# Reading a nanobody interface, one side chain at a time

We begin with a nanobody that lies against a helical face of its target, a Myb/SANT-like DNA-binding domain-containing protein from Clupeocephala.

The target: MADGSGSACGEVIFKWSRSAIEAFIKARIEKERLFTGEKNSALSAWKTILLELGLADKVTPQQARKKWDNLKKKYKELKCPPSGSGTDNGEATAATWPWFSLMDEALGN

The starting nanobody: QVQLQESGGGLVEAGGSLRLSCLGSGLISRVNAVGWFRQAPGKEREFVASILMSDGSTNYADSVKGRFTISRDNAKNTVYLQMSSLKPEDTAVYYCAGLDRSGDLVWGQGTQVTVSS

The two are predicted to dock like this:
């Protein structure tokens, strides 16, 4: 029964599995047209994505946006490492990050 | 406030068909999207199909693609799930859910679908 969710005391934490992240990225790509820049379009689009992934009662739209922003940040970092101190000590690369190719499909060009 | 009511569940033999209905006052005018979900005993609830109210576009879980069709009838404030080629693994309680304009998720009470082998 859906009515039993909504625990306010962080008792249930949704764990992003590899397949869940893949489905999330694909859904975001498929729903690109809903992110129009109009008032509240992004909120509505995230809610639609979460409904279709079966996550509407487990993940908030704000958490979905944050997850997407983090994926974008990681992708951009791996594609164009930031300038700065320049010392590298074995961090993830484009070849080792499981979602690089899918994110490149979403954001490349 | 949107209130949803499912109907159309029942017992059907494998290979058969059923049509589920989700009725709600204000369903077409006050809801951004409608989804069908299902929950089998001992399993987590899973997504089945969705329809966007803005343009009627649909999405389906891989397990039901080609067998299930979601549609709407705006005049009747009803969303349908036409289920064909039913399998025993489709046995579950089916719920419709509406995403209203305020962002609240509204659930129906559920309707039992049982597919005998």
């Amino acid at each position: 029964m859906a009515d039993g969710s909504g625990s306010a005391c962080g008792e249930v934490i949704f764990k992003w599995s590899r397949s869940a992240i893949e489905a999330f990225i694909k859904a975001r790509i498929e729903k690109e047209r809903l992110f129009t820049g109009e008032k509240n379009s992004a909120l509505s689009a995230w809610k639609t994505i979460l409904l279709e992934l079966g996550l509407a009662d487990k993940v908030t739209p704000q958490q979905a946006r944050k997850k997407w922003d983090n994926l974008k940040k990681k992708y951009k970092e791996l594609k164009c490492p930031p300038s700065g101190s320049g010392t590298d000590n074995g961090e993830a690369t484009a070849a080792t990050w499981p979602w690089f190719s899918l994110m490149d499909e979403a954001l490349g060009n | 406030q949107v209130q949803l009511q499912e109907s159309g569940g029942g017992l059907v033999e494998a290979g058969g068909s059923l049509r589920l209905s989700c009725l709600g006052s204000g369903l077409i005018s006050r809801v951004n999207a409608v989804g069908w979900f299902r929950q089998a005993p001992g399993k987590e609830r899973e997504f089945v199909a969705s329809i966007l109210m803005s343009d009627g576009s649909t999405n389906y879980a891989d397990s039901v693609k080609g067998r299930f069709t979601i549609s709407r009838d705006n005049a009747k404030n009803t969303v349908y799930l036409q289920m064909s080629s039913l399998k025993p693994e489709d046995t579950a309680v089916y719920y419709c859910a509406g995403l209203d304009r305020s962002g609240d998720l509204v659930w129906g009470q559920g309707t039992q679908v049982t597919v005998s082998s």

Residues are numbered sequentially along each chain, without an antibody scheme. Every structure and outcome here is computed, not measured.

The binder's CDR1 rests on the target's Leu51, while CDR2 meets Thr48 and Glu52 and forms a salt bridge with Arg33. CDR3 reaches Lys47 and Ala56, and two framework residues, Phe37 and Phe47, lie against the target around Gly54.

Each step changes the template, our best design so far, and is compared with it.

## 1. A33K/L52V

Computationally, the binder carrying A33K/L52V binds less favorably than the template. Ala33 in CDR1 sits on the target's Leu51, and Leu52 in CDR2 on its Thr48. The variant has no reliable pose, so we can only guess: lysine may put charge on a greasy surface, or valine may fall short.

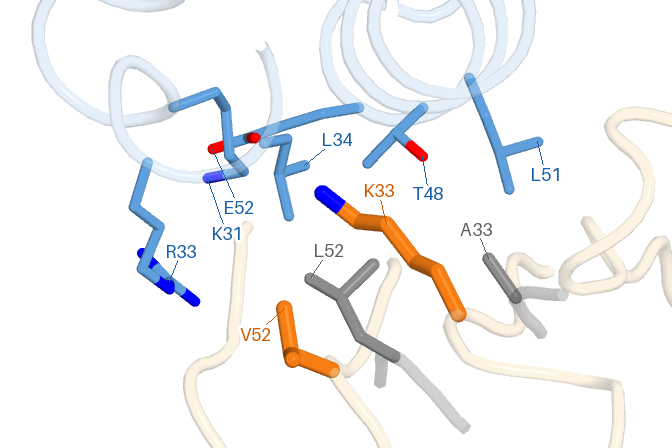
A33K/L52V near the target's Thr48 and Leu51, with old side chains gray, new ones orange and target residues blue. Throughout, dashed lines are the polar contacts of just the one model drawn; the discussion ignores those that don't recur across predictions.

## 2. A97V/L105K

It would seem that A97V/L105K, both in CDR3, leaves predicted affinity lower. Ala97 only grazes the target's Leu51, while Leu105 covers its Ala56. Again the model cannot place the binder confidently. Lysine is plausibly a poor partner for alanine's methyl group, but either change could be responsible.

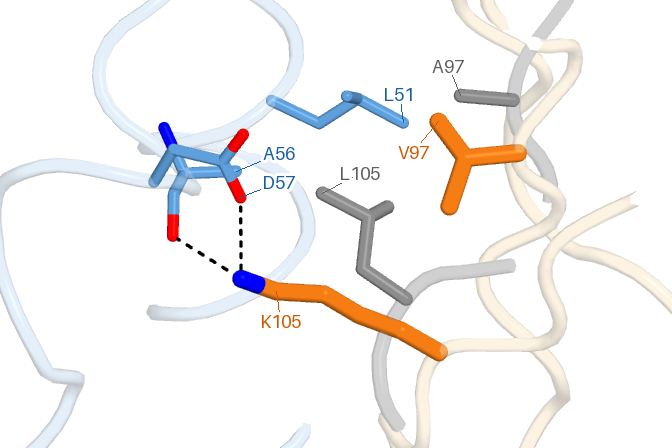
A97V/L105K with the target's Leu51, Ala56 and Asp57.

## 3. A97Y

Predicted binding after A97Y is worse than the template's. A large ring replaces the small CDR3 side chain beside the target's Leu51, and no dependable pose emerges. Both enlargements of Ala97 have now fared poorly, suggesting little spare room.

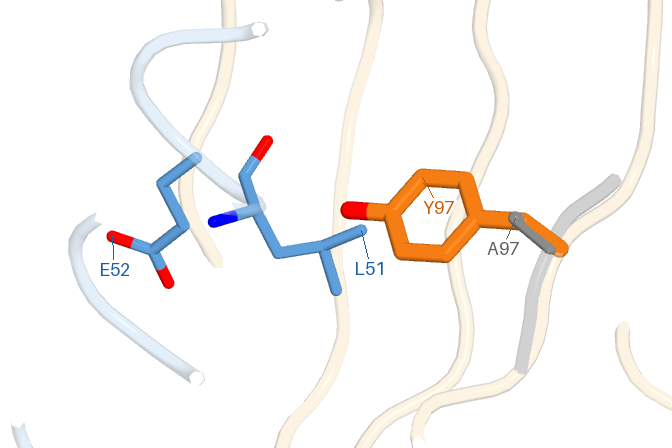
A97Y laid onto the earlier design's pose, near the target's Leu51 and Glu52.

## 4. A33V

Modeling suggests that, upon A33V, the binder gains affinity. Valine keeps alanine's contact with the target's Leu51 and adds Thr48. Two extra methyl groups probably fill space along the helix without bringing a charge. This becomes our template.

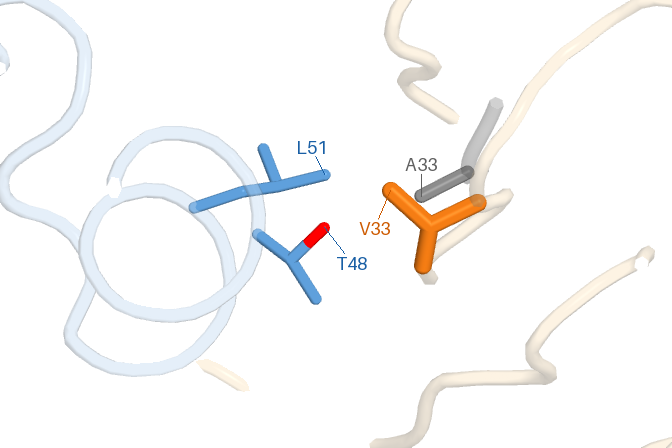
A33V with the target's Thr48 and Leu51.

## 5. N32D/L99F

Computationally, the binder carrying N32D/L99F binds more favorably than the template. In CDR1, Asn32 only brushes the target's Ser44, whereas aspartate lies against Lys47 and forms a salt bridge with it. In CDR3, Leu99 touches just that lysine, but phenylalanine also spans the target's Leu51, Ala56 and Pro61.

The pose shifts. The binder's Asp100 gains a backbone hydrogen bond to Lys47, Val33 moves from Thr48 to Lys47, and Phe47 reaches Leu51. Polar links to the target's Lys58 and Glu52 are lost.

Notice that lysine offers both a charged tip for an acid and a hydrocarbon stem for a ring. Either change could explain the gain, and both carry forward.

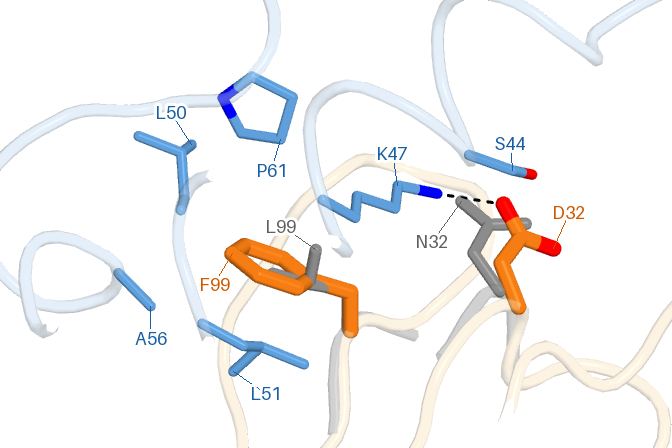
N32D/L99F near the target's Lys47, Leu51, Ala56 and Pro61, with the old binder laid onto the new pose.

## 6. F99I/L105W

It would seem that F99I/L105W leaves predicted affinity much lower. Of the ring's partners on the target, Ile99 retains only Lys47. Trp105 trades leucine's contact with Asp57 for Leu51, keeps Ala56 and hydrogen-bonds to its backbone. Those additions apparently cannot replace the ring's coverage, though tryptophan may carry its own cost.

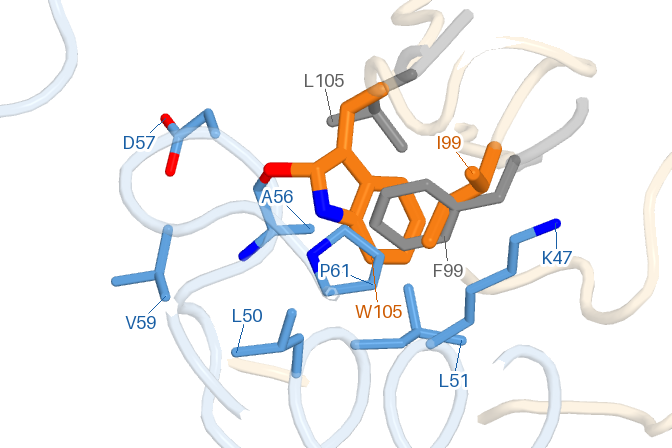
F99I/L105W with the target's Lys47, Leu51, Ala56, Asp57 and Pro61.

## 7. G35V/G103D

Predicted binding after G35V/G103D is worse than the template's. Both glycines make only glancing contact. Now Val35 in CDR1 presses on the target's Leu51, and Asp103 in CDR3 forms a salt bridge with Lys47. But the binder's Phe47 loses Leu51, and Asp100 loses its backbone hydrogen bond. New contacts may be displacing more useful ones.

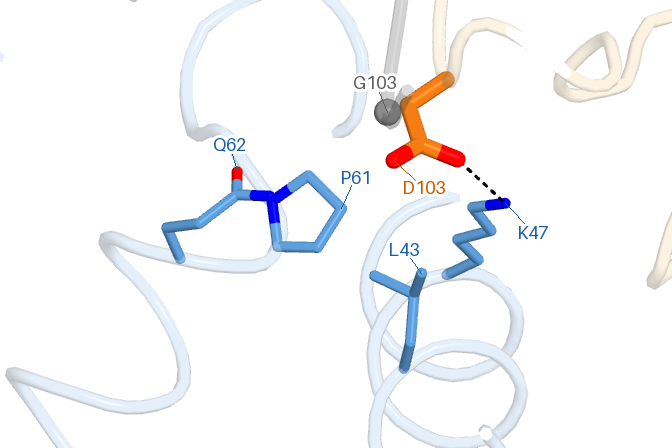
G103D near the target's Lys47, Pro61 and Gln62.

## 8. G35V

Modeling suggests that, upon G35V alone, the binder loses a great deal of affinity. Valine again meets the target's Leu51, and the pose shifts. Despite new contacts with Thr48 and Glu52, the binder's Phe47 comes off Leu51 and Phe99 off Pro61. Valine probably acts as a wedge where glycine allows a close approach. In hindsight, G103D seems to have softened the damage.

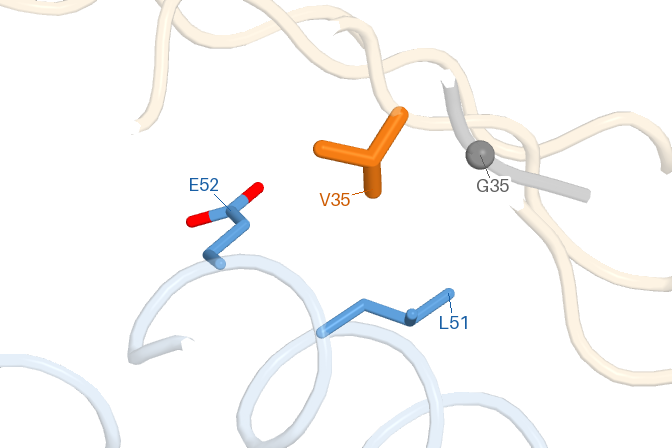
G35V with the target's Leu51 and Glu52.

## 9. G103Y

Computationally, the binder carrying G103Y binds less favorably than the template. Where glycine skims the target's Lys47 and Pro61, tyrosine lies against Leu43 and Pro61. The binder's Asn59 also gains a hydrogen bond to Lys31. These contacts do not explain the decline.

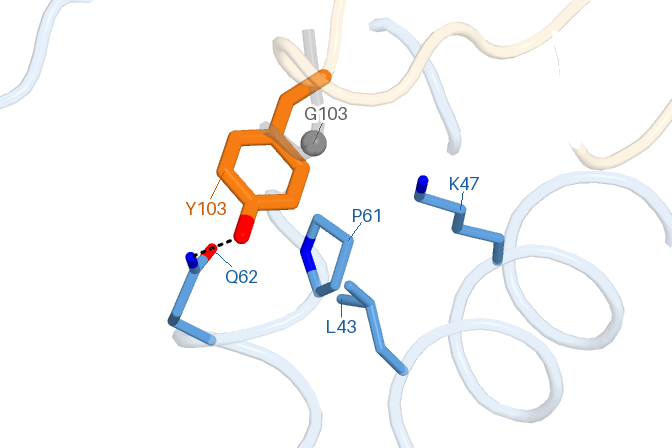
G103Y with the target's Leu43, Lys47 and Pro61.

## 10. L52G/N59D

It would seem that L52G/N59D, both in CDR2, leaves predicted affinity far lower. In the template, Leu52 rests on the target's Ser44, while Asn59 touches Lys31 and hydrogen-bonds to Glu52. The variant's pose is uncertain. Glycine removes a packing side chain, and aspartate swaps a hydrogen-bond donor for a charge likely to repel Glu52; either could matter.

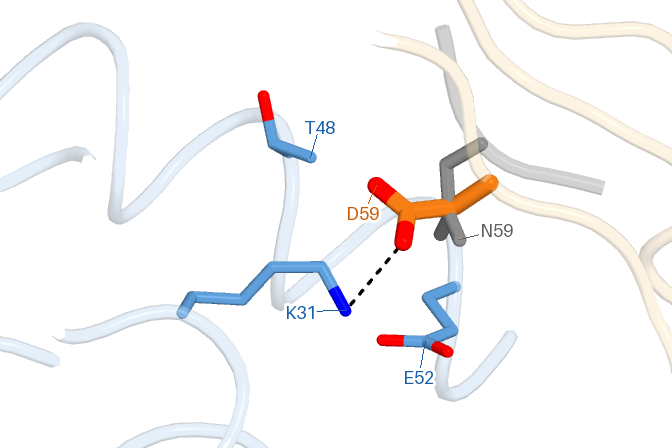
N59D near the target's Lys31, Thr48 and Glu52.

## 11. F99H/D100E

Predicted binding after F99H/D100E is far worse than the template's. Glu100 preserves the backbone hydrogen bond to the target's Lys47. His99 still touches that lysine but gives up Leu51, Ala56 and Pro61. The likelier culprit is histidine, a smaller, more polar ring facing a hydrophobic patch.

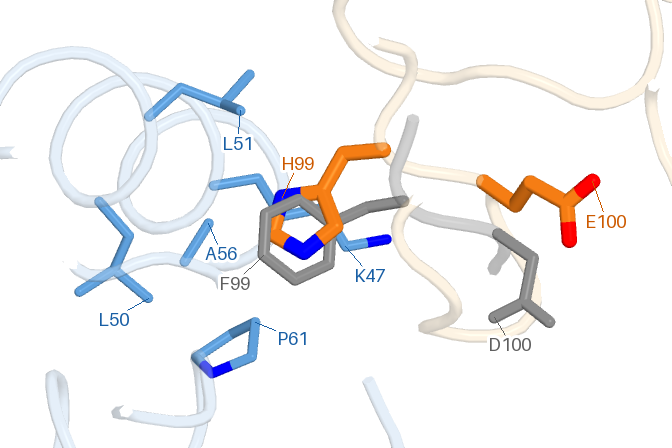
F99H/D100E with the target's Lys47, Leu51, Ala56 and Pro61.

## 12. L52I/G103S

Modeling suggests that, upon L52I/G103S, the binder gains affinity. Ile52 keeps leucine's contact with the target's Ser44 and adds Leu34. Ser103 settles against Pro61, which glycine only skims. These modest changes seem to tighten the fit at both edges, though we cannot divide the credit. Both join the template.

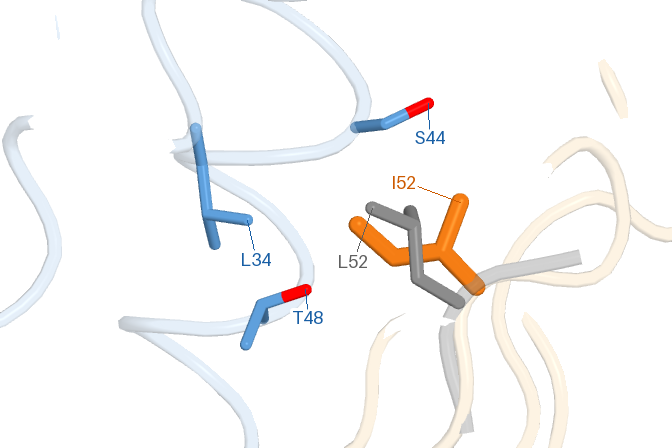
L52I with the target's Leu34, Ser44 and Thr48.

## 13. S57I/D100L

Computationally, the binder carrying S57I/D100L binds more favorably than the template. In CDR2, Ser57 hardly reaches the target's Leu34, while isoleucine gives it a hydrophobic partner. Leu100 retains the bond to Lys47, which uses the backbone and needs no acidic side chain.

Elsewhere, the binder's Asp32 and Ser103 gain hydrogen bonds to the target's Ser44 and Gln62, respectively. The benefit could be direct packing or better-seated loops. We carry both changes forward.

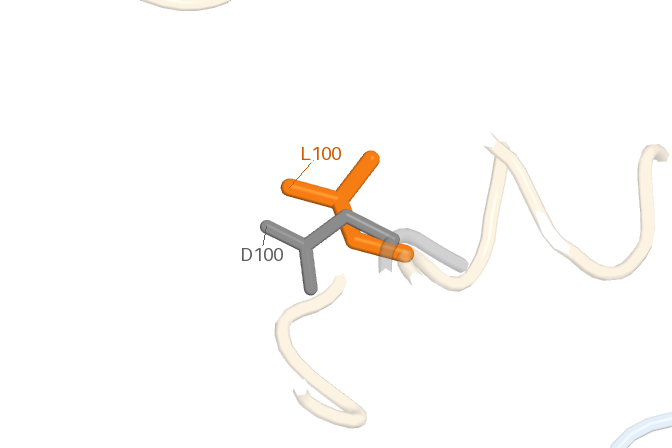
D100L, with no target residue close enough to be drawn.

## 14. D32E/F99L

It would seem that D32E/F99L leaves predicted affinity much lower. The longer Glu32 keeps the salt bridge to the target's Lys47 but loses the packing against it and the hydrogen bond to Ser44. Leu99 holds Lys47 and Ala56, surrendering Leu50, Leu51 and Pro61. The binder's Val33 and Phe47 lose contacts too. New hydrogen bonds to the target's Arg33 apparently cannot compensate for a looser center.

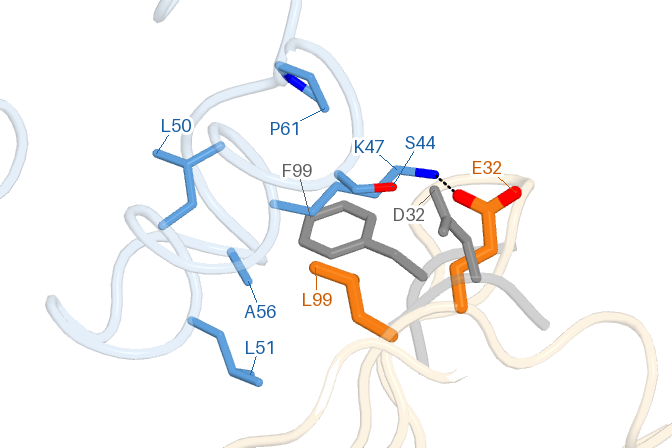
D32E/F99L with the target's Ser44, Lys47, Leu50, Leu51 and Pro61.

## 15. G35A/F99G

Predicted binding after G35A/F99G is far worse than the template's. Ala35 meets the target's Leu51, but Gly99 leaves the ring's patch almost untouched, and the binder's Asp32 loses its bond to Ser44. The missing ring could account for this, so we learn little about alanine.

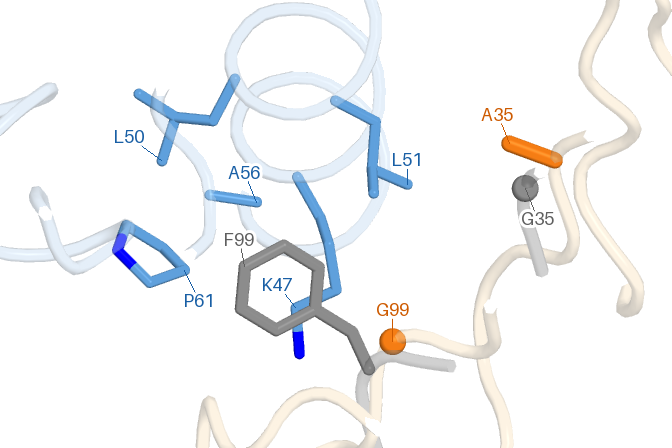
G35A/F99G with the target's Lys47, Leu50, Leu51, Ala56 and Pro61.

## 16. N59F/F99Y

Modeling suggests that, upon N59F/F99Y, the binder retains about the same affinity. Phe59 keeps asparagine's contact with the target's Thr48 and exchanges the Glu52 hydrogen bond for packing on Lys31 and Leu34. Tyr99 covers the same patch as phenylalanine, except Leu50. Both may be tolerated, or their effects may cancel. The template stays.

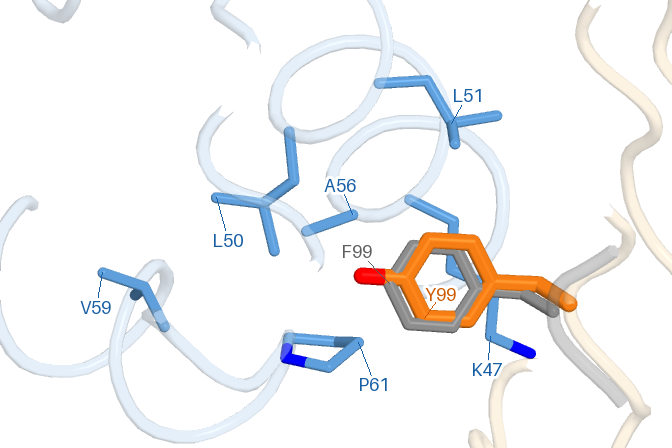
F99Y with the target's Lys47, Leu50, Leu51, Ala56 and Pro61.

## 17. I52H/S103I

Computationally, the binder carrying I52H/S103I binds far less favorably than the template. His52 stays on the target's Ser44 and adds a hydrogen bond to Thr48. Ile103 touches Thr60 and Pro61 but cannot make serine's bond to Gln62. The binder's Asp32 also loses its bond to Ser44, Ile57 leaves Leu34, and Asn59 switches its bond from Glu52 to Arg33. The new shapes probably unsettle their neighbors.

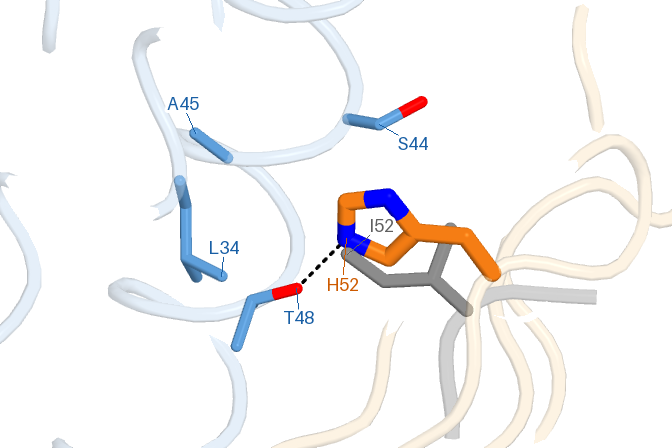
I52H with the target's Leu34, Ser44 and Thr48.

## 18. F99W/S103Q

It would seem that F99W/S103Q leaves predicted affinity lower. Trp99 keeps all of phenylalanine's partners. Gln103 merely brushes the target, losing serine's packing on Pro61 and its bond to Gln62. That points toward glutamine being too long, although the bulkier ring may contribute.

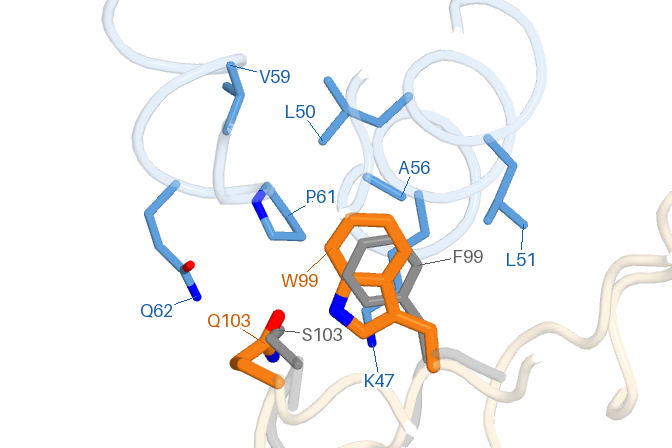
F99W/S103Q with the target's Lys47, Leu51, Pro61 and Gln62.

## What this target wants

The best design comes from step 13 and carries N32D/A33V/L52I/S57I/L99F/D100L/G103S. It is predicted to bind far better than the start, with a confidently modeled interface.

Its sequence: QVQLQESGGGLVEAGGSLRLSCLGSGLISRVDVVGWFRQAPGKEREFVASIIMSDGITNYADSVKGRFTISRDNAKNTVYLQMSSLKPEDTAVYYCAGFLRSSDLVWGQGTQVTVSS

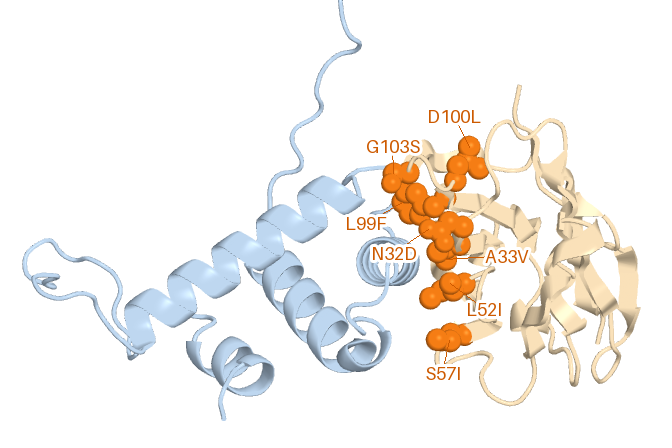
The final complex, with the target pale blue, the binder pale orange and side chains that differ from the start as orange spheres.

The predictions favor a binder built around the target's Lys47 and Leu51. Binder position 99 suits phenylalanine, or perhaps tyrosine, spanning those residues, Ala56 and Pro61. Every variant with a smaller replacement for that ring fares much worse, though always alongside another change. Asp32 pairs with the lysine's charge, position 100 offers it a backbone hydrogen bond, and Val33 adds compact hydrophobic packing. The framework's Phe37 and Phe47 help enclose Leu51.

At the edges, the favored design places Ile52 on the target's Ser44, Ile57 on Leu34 and Leu105 on Ala56. The small, polar Ser103 meets Pro61 and Gln62, Asn59 hydrogen-bonds to Glu52, and framework Arg45 pairs with the target's Asp57.

The predictions argue against bulk at binder positions 35, 97 and 103 and, more tentatively, against lysine at 33 or 105 and an acid at 59. Above all, they favor additions that leave the central packing intact.